Mutations in a nanobody directed at a Burkholderia VRR-NUC domain-containing protein

Target, the VRR-NUC domain-containing protein: MTKRRAPSVPLEHDEQVAFIKWVRLQYPDLLVWANANGGKRAKRTAILLKLEGVLAGVLDMTVARARGIYHGMYIEMKRRKGGSVSDEQKSMIAALRKEGYHCVVAKGWEEAAQRLREYMELGEPIYGKADIQTV

Starting nanobody binder: EVQLVESGGGLVQPGGSLRLSCTTSTSLSLVLANGWYRQAPGKQRELVASILSNGRTAYADSMKGRFTISRDNARNTVFLEMNNLTTEDTAVYYCNAAVEQGDADQRNYWGQGTQVTVSS

This is the structural model for those sequences.
């Protein structure tokens, strides 16, 4: 018995891989990295992750470039459909914004790419050099 | 879609003053931060002044003491008072608003710009 499957929405992982590949080509000198947030489930407990400094709700990626009023950018990647922002992520976003970071939630890699381009267009920061600003 | 409209630009002599206005199509209660930027011919866009929803302000060093940013929530308008203008202040001035979106996202919106020309 065969059953026609509905078209699938790309996984969040697939979206993030596509975005990172695009970033490396489009902005080869920009420091963008994925935050390690406990994606491996085997042999890790909440207690061990907390002792290692893992925080609930940390966004998926960091952009290490100050633009405009912001010290840097955090990007949360979601699937094009079905993704939602957890309470832990909402709390983290609020805290990061208070510290002067730009935080976006992007549904798919193309939206993330658009949001990064918009961020880069914010212009030179008030407080730092044009290239890279350390915390 | 949020729209921003700048006004108040024009021609002014050195030492003069102008007040720029930026009216938003949404309530400022949804706006996390506002900024005034400027871009002179052949130069990169630069941040001039910013104001957060809690009223906290910041200015680029060269604008301190001459420029004042403020918000009028009742009018959905952000202002830039510019005093003691010099020819180096000649630029197109843009307002920017960081607006909270659904699902805890935020997005920056830009106006079309208003020309400020300082010339004798």
């Amino acid at each position: 018995m065969t059953k026609r499957r509905a078209p699938s929405v790309p996984l969040e992982h697939d979206e993030q891989v596509a975005f990172i590949k695009w970033v490396r080509l489009q902005y080869p000198d920009l420091l963008v990295w994925a935050n390690a947030n406990g994606g491996k489930r085997a042999k890790r407990t909440a207690i061990l992750l907390k002792l290692e400094g893992v925080l609930a709700g940390v966004l998926d990626m960091t952009v290490a470039r100050a633009r405009g009023i912001y010290h840097g950018m955090y990007i949360e990647m979601k699937r094009r459909k079905g993704g939602s922002v957890s309470d832990e992520q909402k709390s983290m976003i609020a805290a990061l914004r208070k510290e002067g970071y730009h935080c976006v939630v992007a549904k798919g890699w193309e939206e993330a790419a658009q949001r990064l381009r918009e961020y880069m267009e914010l212009g030179e920061p008030i407080y730092g050099k044009a290239d890279i600003q350390t915390v | 879609e949020v729209q921003l409209v700048e006004s108040g630009g024009g021609l002014v002599q050195p030492g003069g003053s102008l007040r720029l206005s930026c009216t938003t199509s949404t309530s400022l209660s949804l706006v996390l931060a506002n900024g005034w930027y400027r871009q002179a011919p052949g130069k990169q866009r630069e941040l001039v002044a910013s104001i957060l929803s809690n009223g906290r302000t910041a200015y680029a060093d060269s604008m301190k003491g001459r420029f004042t940013i403020s918000r009028d929530n009742a009018r959905n308008t952000v202002f830039l008072e510019m005093n003691n203008l010099t020819t180096e202040d000649t630029a197109v001035y843009y307002c920017n608003a960081a607006v909270e979106q659904g699902d805890a996202d935020q997005r920056n919106y830009w106006g079309q710009g208003t020309q400020v020309t300082v010339s004798s």

The target site has a charged region, where helical Arg97, Glu111, Arg115 and Glu118 flank a strand bearing His102 and Val105, and a more hydrophobic patch of Ile69, Tyr70, Leu122 and Ile126. The binder's CDR3 loop meets the charged region, while its framework residues Tyr37, Leu47 and Trp110 cover the patch. Numbering is sequential along each chain, and each design mutates the best binder so far, the parent sequence. All structures and binding effects are computed and would need experimental confirmation.

The first design combines Ala104Glu and Gln106Tyr. The alanine's backbone hydrogen-bonds to target Arg97, and the glutamine bonds to target Tyr70, Arg97 and His102. After these mutations, the binder is predicted to bind more loosely. No reliable pose emerges, so contacts cannot explain the loss.

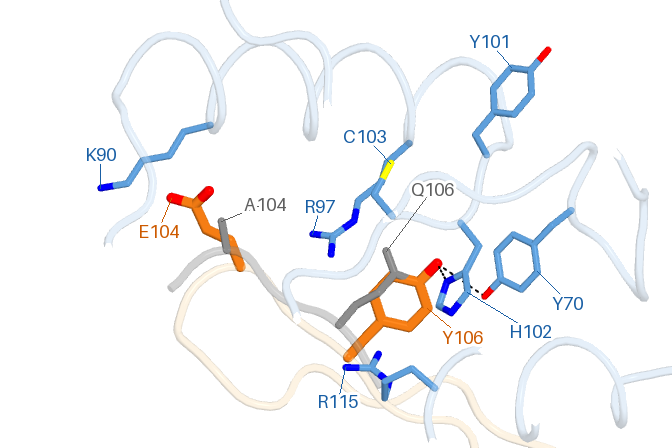
Gln106Tyr and Ala104Glu near target Tyr70, Arg97 and His102, with old side chains gray, new ones orange and target residues blue. Only one of the repeated predictions is pictured each time, with dashes for its possible hydrogen bonds; a bond that most other predictions lack is treated as absent in the text.

Consider Ala104Glu paired instead with Ala98Glu, which replaces a CDR3 methyl group grazing target Tyr70. The pair is expected to worsen binding. The pose is again uncertain, and the shared Glu104 is a suspect, although it is not isolated.

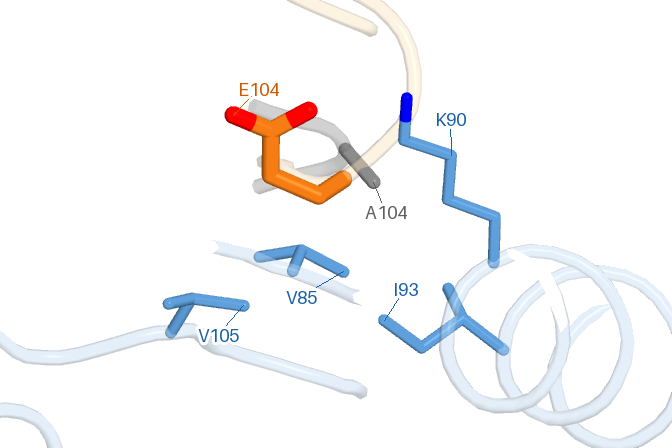
Ala104Glu near target Val85, Lys90, Ile93 and Val105.

Ala33Gly trims a CDR1 residue that brushes target Ile69. Compared with the parent sequence, it produces tighter predicted binding and is kept. The light contact persists, while binder Tyr37 gains a hydrogen bond to the target Leu122 backbone, Ala58 meets target Ile126, and Glu100 pairs with target Arg97. Removing the methyl may let the binder settle differently.

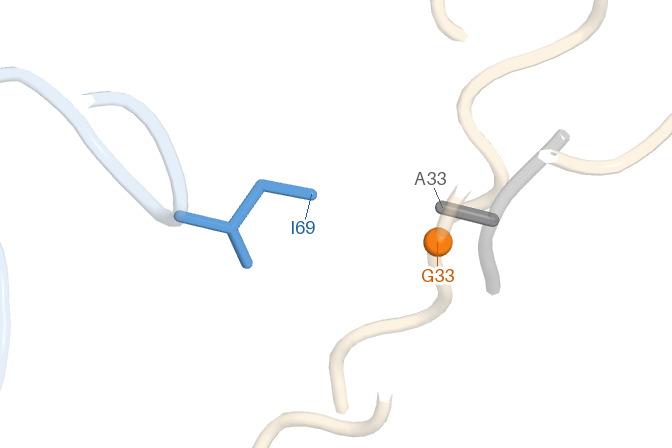
Ala33Gly beside target Ile69.

Leu28Gly changes a residue without stable target contact, and Ala58Asp one that rests against target Ile126. After both, the modelled binder binds more loosely. Asp58 only skims target Ile126 and Tyr127, and the recently gained bonds of binder Tyr37 and Glu100 disappear. Either mutation could be responsible.

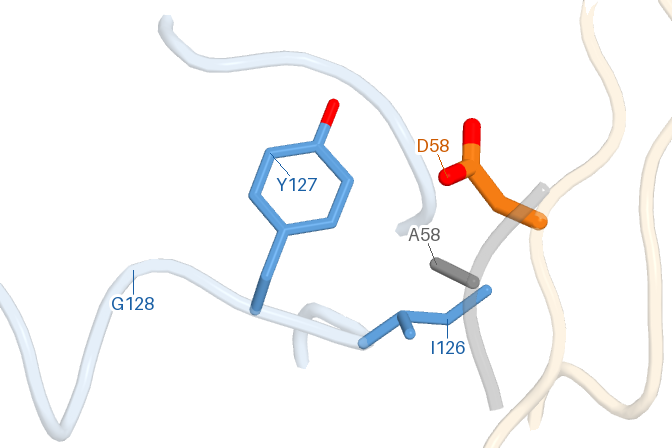
Ala58Asp near target Ile126 and Tyr127.

Consider Ser50Asp with Asp103Ser, where the original serine lightly touches target Ile69 and Ile126, and the original aspartate target Val85 and Val105. This design is predicted to worsen binding. Asp50 presses against target Ile69, Ser103 grazes target Lys90 and Arg97, and binder Ala58 loses its packing. A carboxylate against a hydrophobic side chain may be costly to desolvate.

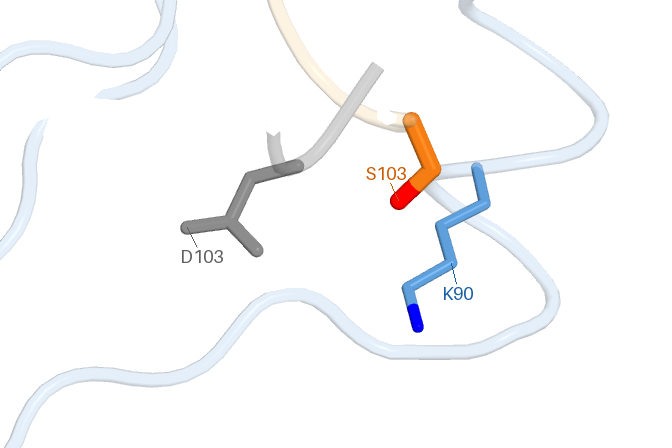
Asp103Ser near target Lys90, with the old binder laid onto the new pose.

Gln106Glu alters a side chain that, in the current parent sequence, lies against target Arg97 and hydrogen-bonds to target His102. Compared with that parent, it gives tighter computed binding and is retained. Glu106 keeps the histidine bond, adds one to target Tyr70 and forms a salt bridge with target Arg97, which binder Glu100 releases. The gain probably comes from adding a complementary charge with almost no change in shape.

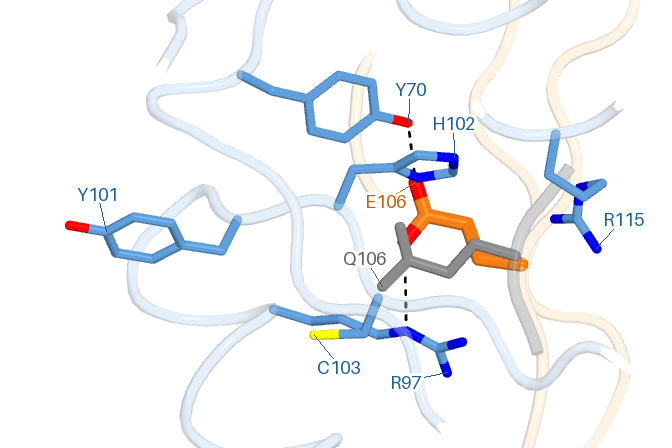
Gln106Glu among target Tyr70, Arg97, His102 and Arg115.

Leu30Arg and Asn34Thr change two CDR1 residues, of which only the asparagine brushes the target, at Ile69. After these mutations, the binder is expected to bind tighter, and both carry forward. Neither new residue makes a lasting target contact, so the interface offers no clear explanation.

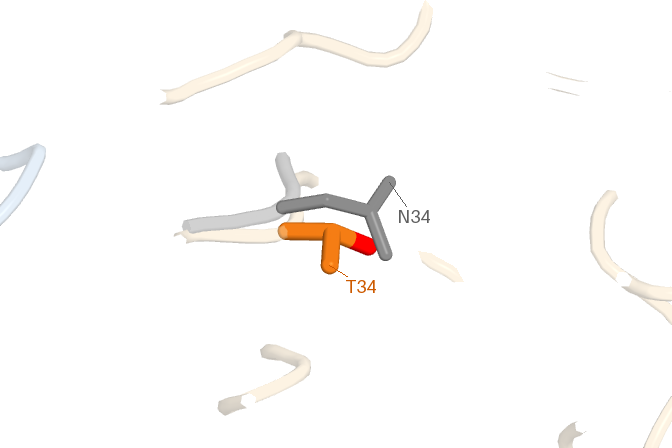
Asn34Thr, with no target residue close enough to draw.

Consider Asp103Ile, Ala104Val and Glu106Trp together. Asp103 makes only glancing contacts, whereas the Ala104 backbone and Glu106 carboxylate both hold target Arg97. Predicted binding worsens greatly. Ile103 meets target Lys90, and Val104 nestles against target Val85, Ile93 and Val105, but Trp106 loses the salt bridge and both side-chain hydrogen bonds. Binder Asp105 also loses hydrogen bonds. Added hydrophobic contact apparently cannot replace this polar network.

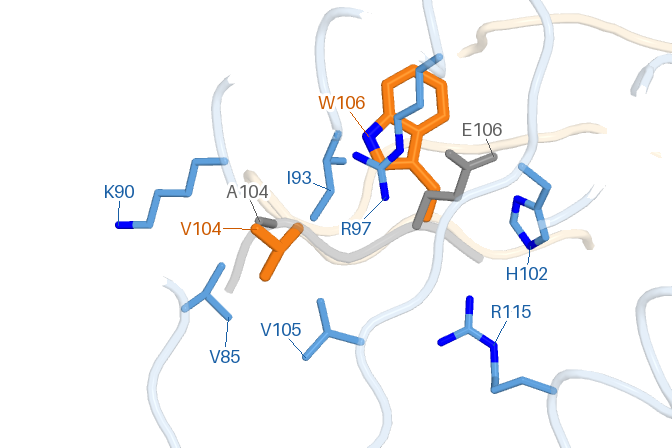
Glu106Trp and Ala104Val near target Val85, Ile93, Arg97 and His102.

Leu52Lys, Ala58Asp and Ala98Gly replace residues that respectively contact target Ile69, contact target Ile126, and graze target Ile69 and Tyr70. Relative to the parent sequence, they produce tighter modelled binding, and all are kept. Lys52 preserves the packing and adds a hydrogen bond to the target Ile69 backbone, as suits a hydrocarbon stem with an amine tip. Asp58 still contacts target Ile126, and binder Tyr37, Leu47 and Ser50 gain packing. A closer fit over the hydrophobic patch may explain the joint gain.

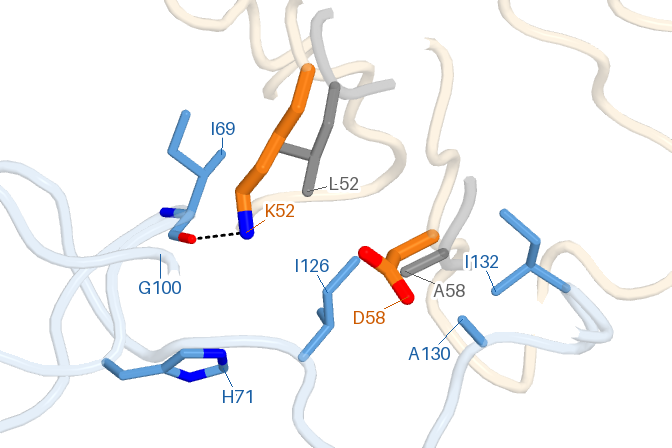
Leu52Lys and Ala58Asp near target Ile69 and Ile126.

Asp58Ala restores alanine beside target Ile126, while Asp105Asn neutralizes a residue that salt-bridges target Arg115 but lies near target Glu111. After both, the binder is predicted to bind about as before, and the parent sequence stands. Ala58 keeps the packing, and Asn105 keeps hydrogen bonds to target Arg97 and Val105. Losing an attraction and a repulsion together may roughly cancel.

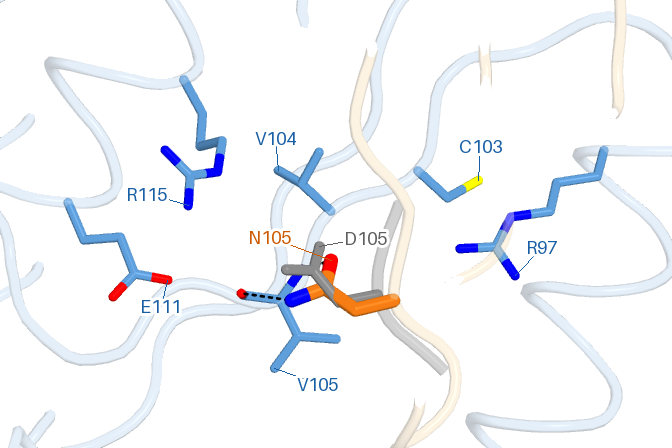
Asp105Asn near target Arg97, Val105, Glu111 and Arg115.

Consider Asn54Asp in CDR2 and Gly102Pro in CDR3, both at positions without persistent target contact. They are computed to improve binding and are adopted. Neither new residue engages the target, but binder Arg56 gains a hydrogen bond to the target Lys98 backbone. Proline might stiffen CDR3, although the two effects cannot be separated.

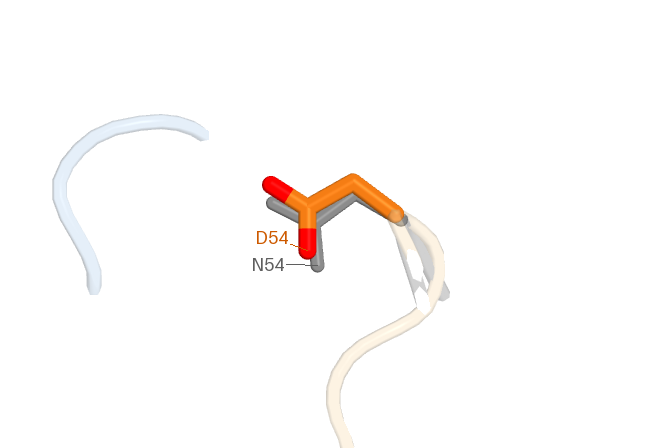
Asn54Asp, with no target residue within drawing range.

Gly33His, Arg56Leu and Asn108Gln change residues that respectively brush target Ile69, bond to target Lys98 and bond to target Tyr70. Against the parent sequence, they yield looser predicted binding. His33 and Gln108 both hydrogen-bond to target Tyr70, but binder positions 37, 52 and 56 lose their bonds to the target backbone. Those losses probably outweigh the additions.

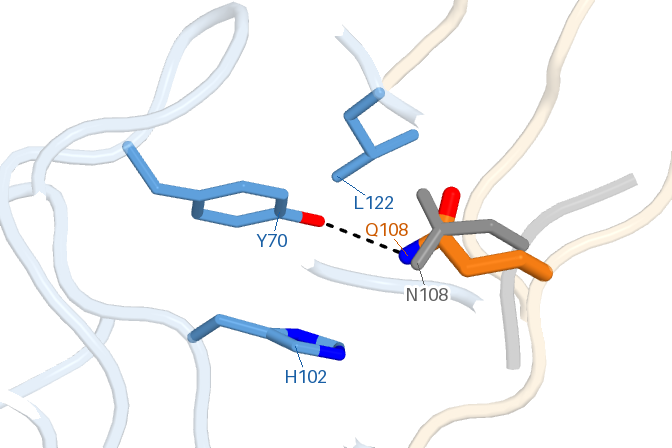
Asn108Gln near target Tyr70, His102 and Leu122.

Glu106Phe and Asn108His replace two hydrogen-bond partners of target Tyr70. After these mutations, the binder is expected to bind far more loosely. His108 keeps its bond, whereas Phe106 lies against target Arg97 and His102 without the salt bridge or side-chain hydrogen bonds. Loss of the carboxylate is the likelier cause, consistent with the other aromatic replacements here.

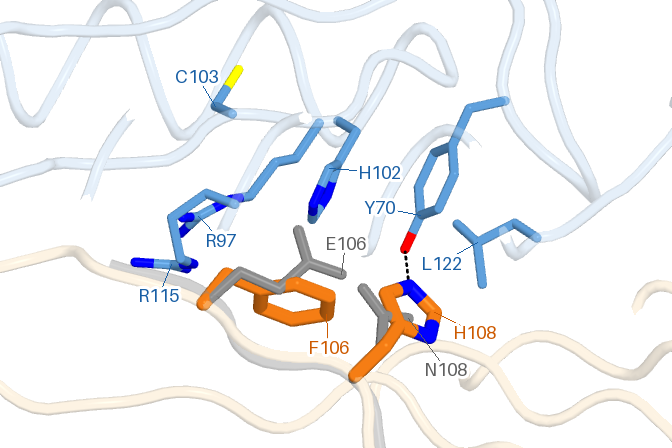
Glu106Phe and Asn108His near target Tyr70, Arg97, His102 and Leu122.

Consider Ala104Leu, Asp105Pro and Arg107Tyr, which replace a backbone partner of target Arg97 and the salt-bridge partners of target Arg115 and Glu118. Modelled binding worsens sharply. Leu104 only grazes target Arg97, Pro105 rests on target Val104 and Val105, and Tyr107 leans on target Arg115. The loss of hydrogen bonds and both salt bridges at these positions probably accounts for the decline.

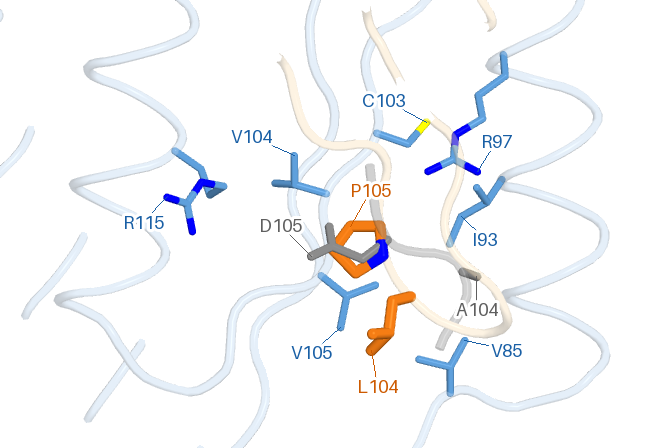
Asp105Pro and Ala104Leu near target Arg97, Val104, Val105 and Arg115.

Gly98Tyr enlarges a residue in faint contact with target Tyr70. Compared with the parent sequence, it produces much looser predicted binding. The ring contacts target Tyr70, His102 and Leu122, but binder Glu106 and Lys52 lose packing on target Tyr70 and Ile69 respectively, and binder Arg107 loses its salt bridge. The bulk seems to displace neighboring contacts.

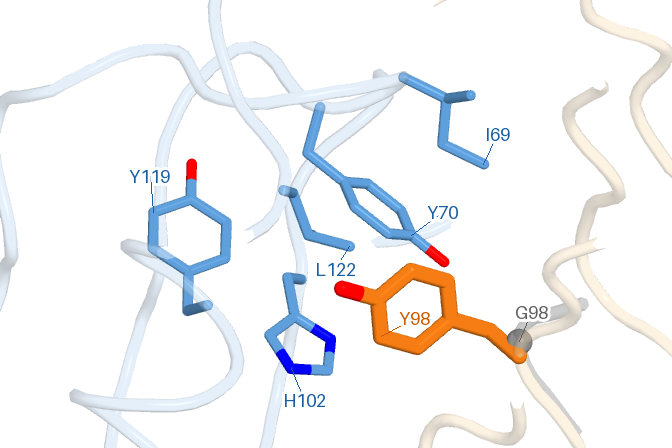
Gly98Tyr among target Ile69, Tyr70, His102 and Leu122.

The best design carries Leu30Arg, Ala33Gly, Asn34Thr, Leu52Lys, Asn54Asp, Ala58Asp, Ala98Gly, Gly102Pro and Gln106Glu. It is predicted to bind far better than the start, with a confidently modelled interface.

Final binder: EVQLVESGGGLVQPGGSLRLSCTTSTSLSRVLGTGWYRQAPGKQRELVASIKSDGRTDYADSMKGRFTISRDNARNTVFLEMNNLTTEDTAVYYCNAGVEQPDADERNYWGQGTQVTVSS

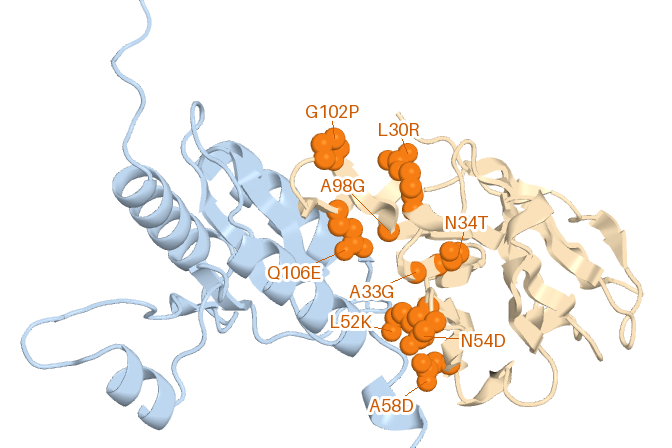
The final complex, with the target pale blue, the binder pale orange and side chains that differ from the start as orange spheres.

Against this target, the predictions favor a polar CDR3 stretch at binder positions 104 to 108. Glu106 engages target Arg97, Tyr70 and His102, supported by the backbone bond of a small Ala104, aspartate or possibly asparagine at 105, Arg107 paired with target Glu118, and Asn108 bonded to target Tyr70. Over the hydrophobic patch, they favor nonpolar packing from binder Leu47 and Trp110, with Tyr37 and Lys52 bonding to the target backbone, and glycine at positions 33 and 98. They disfavor bulk at 98 and, on evidence from combined mutations only, aromatics at 106, larger residues at 104 and proline at 105. Extra packing is not expected to help when it costs the polar network.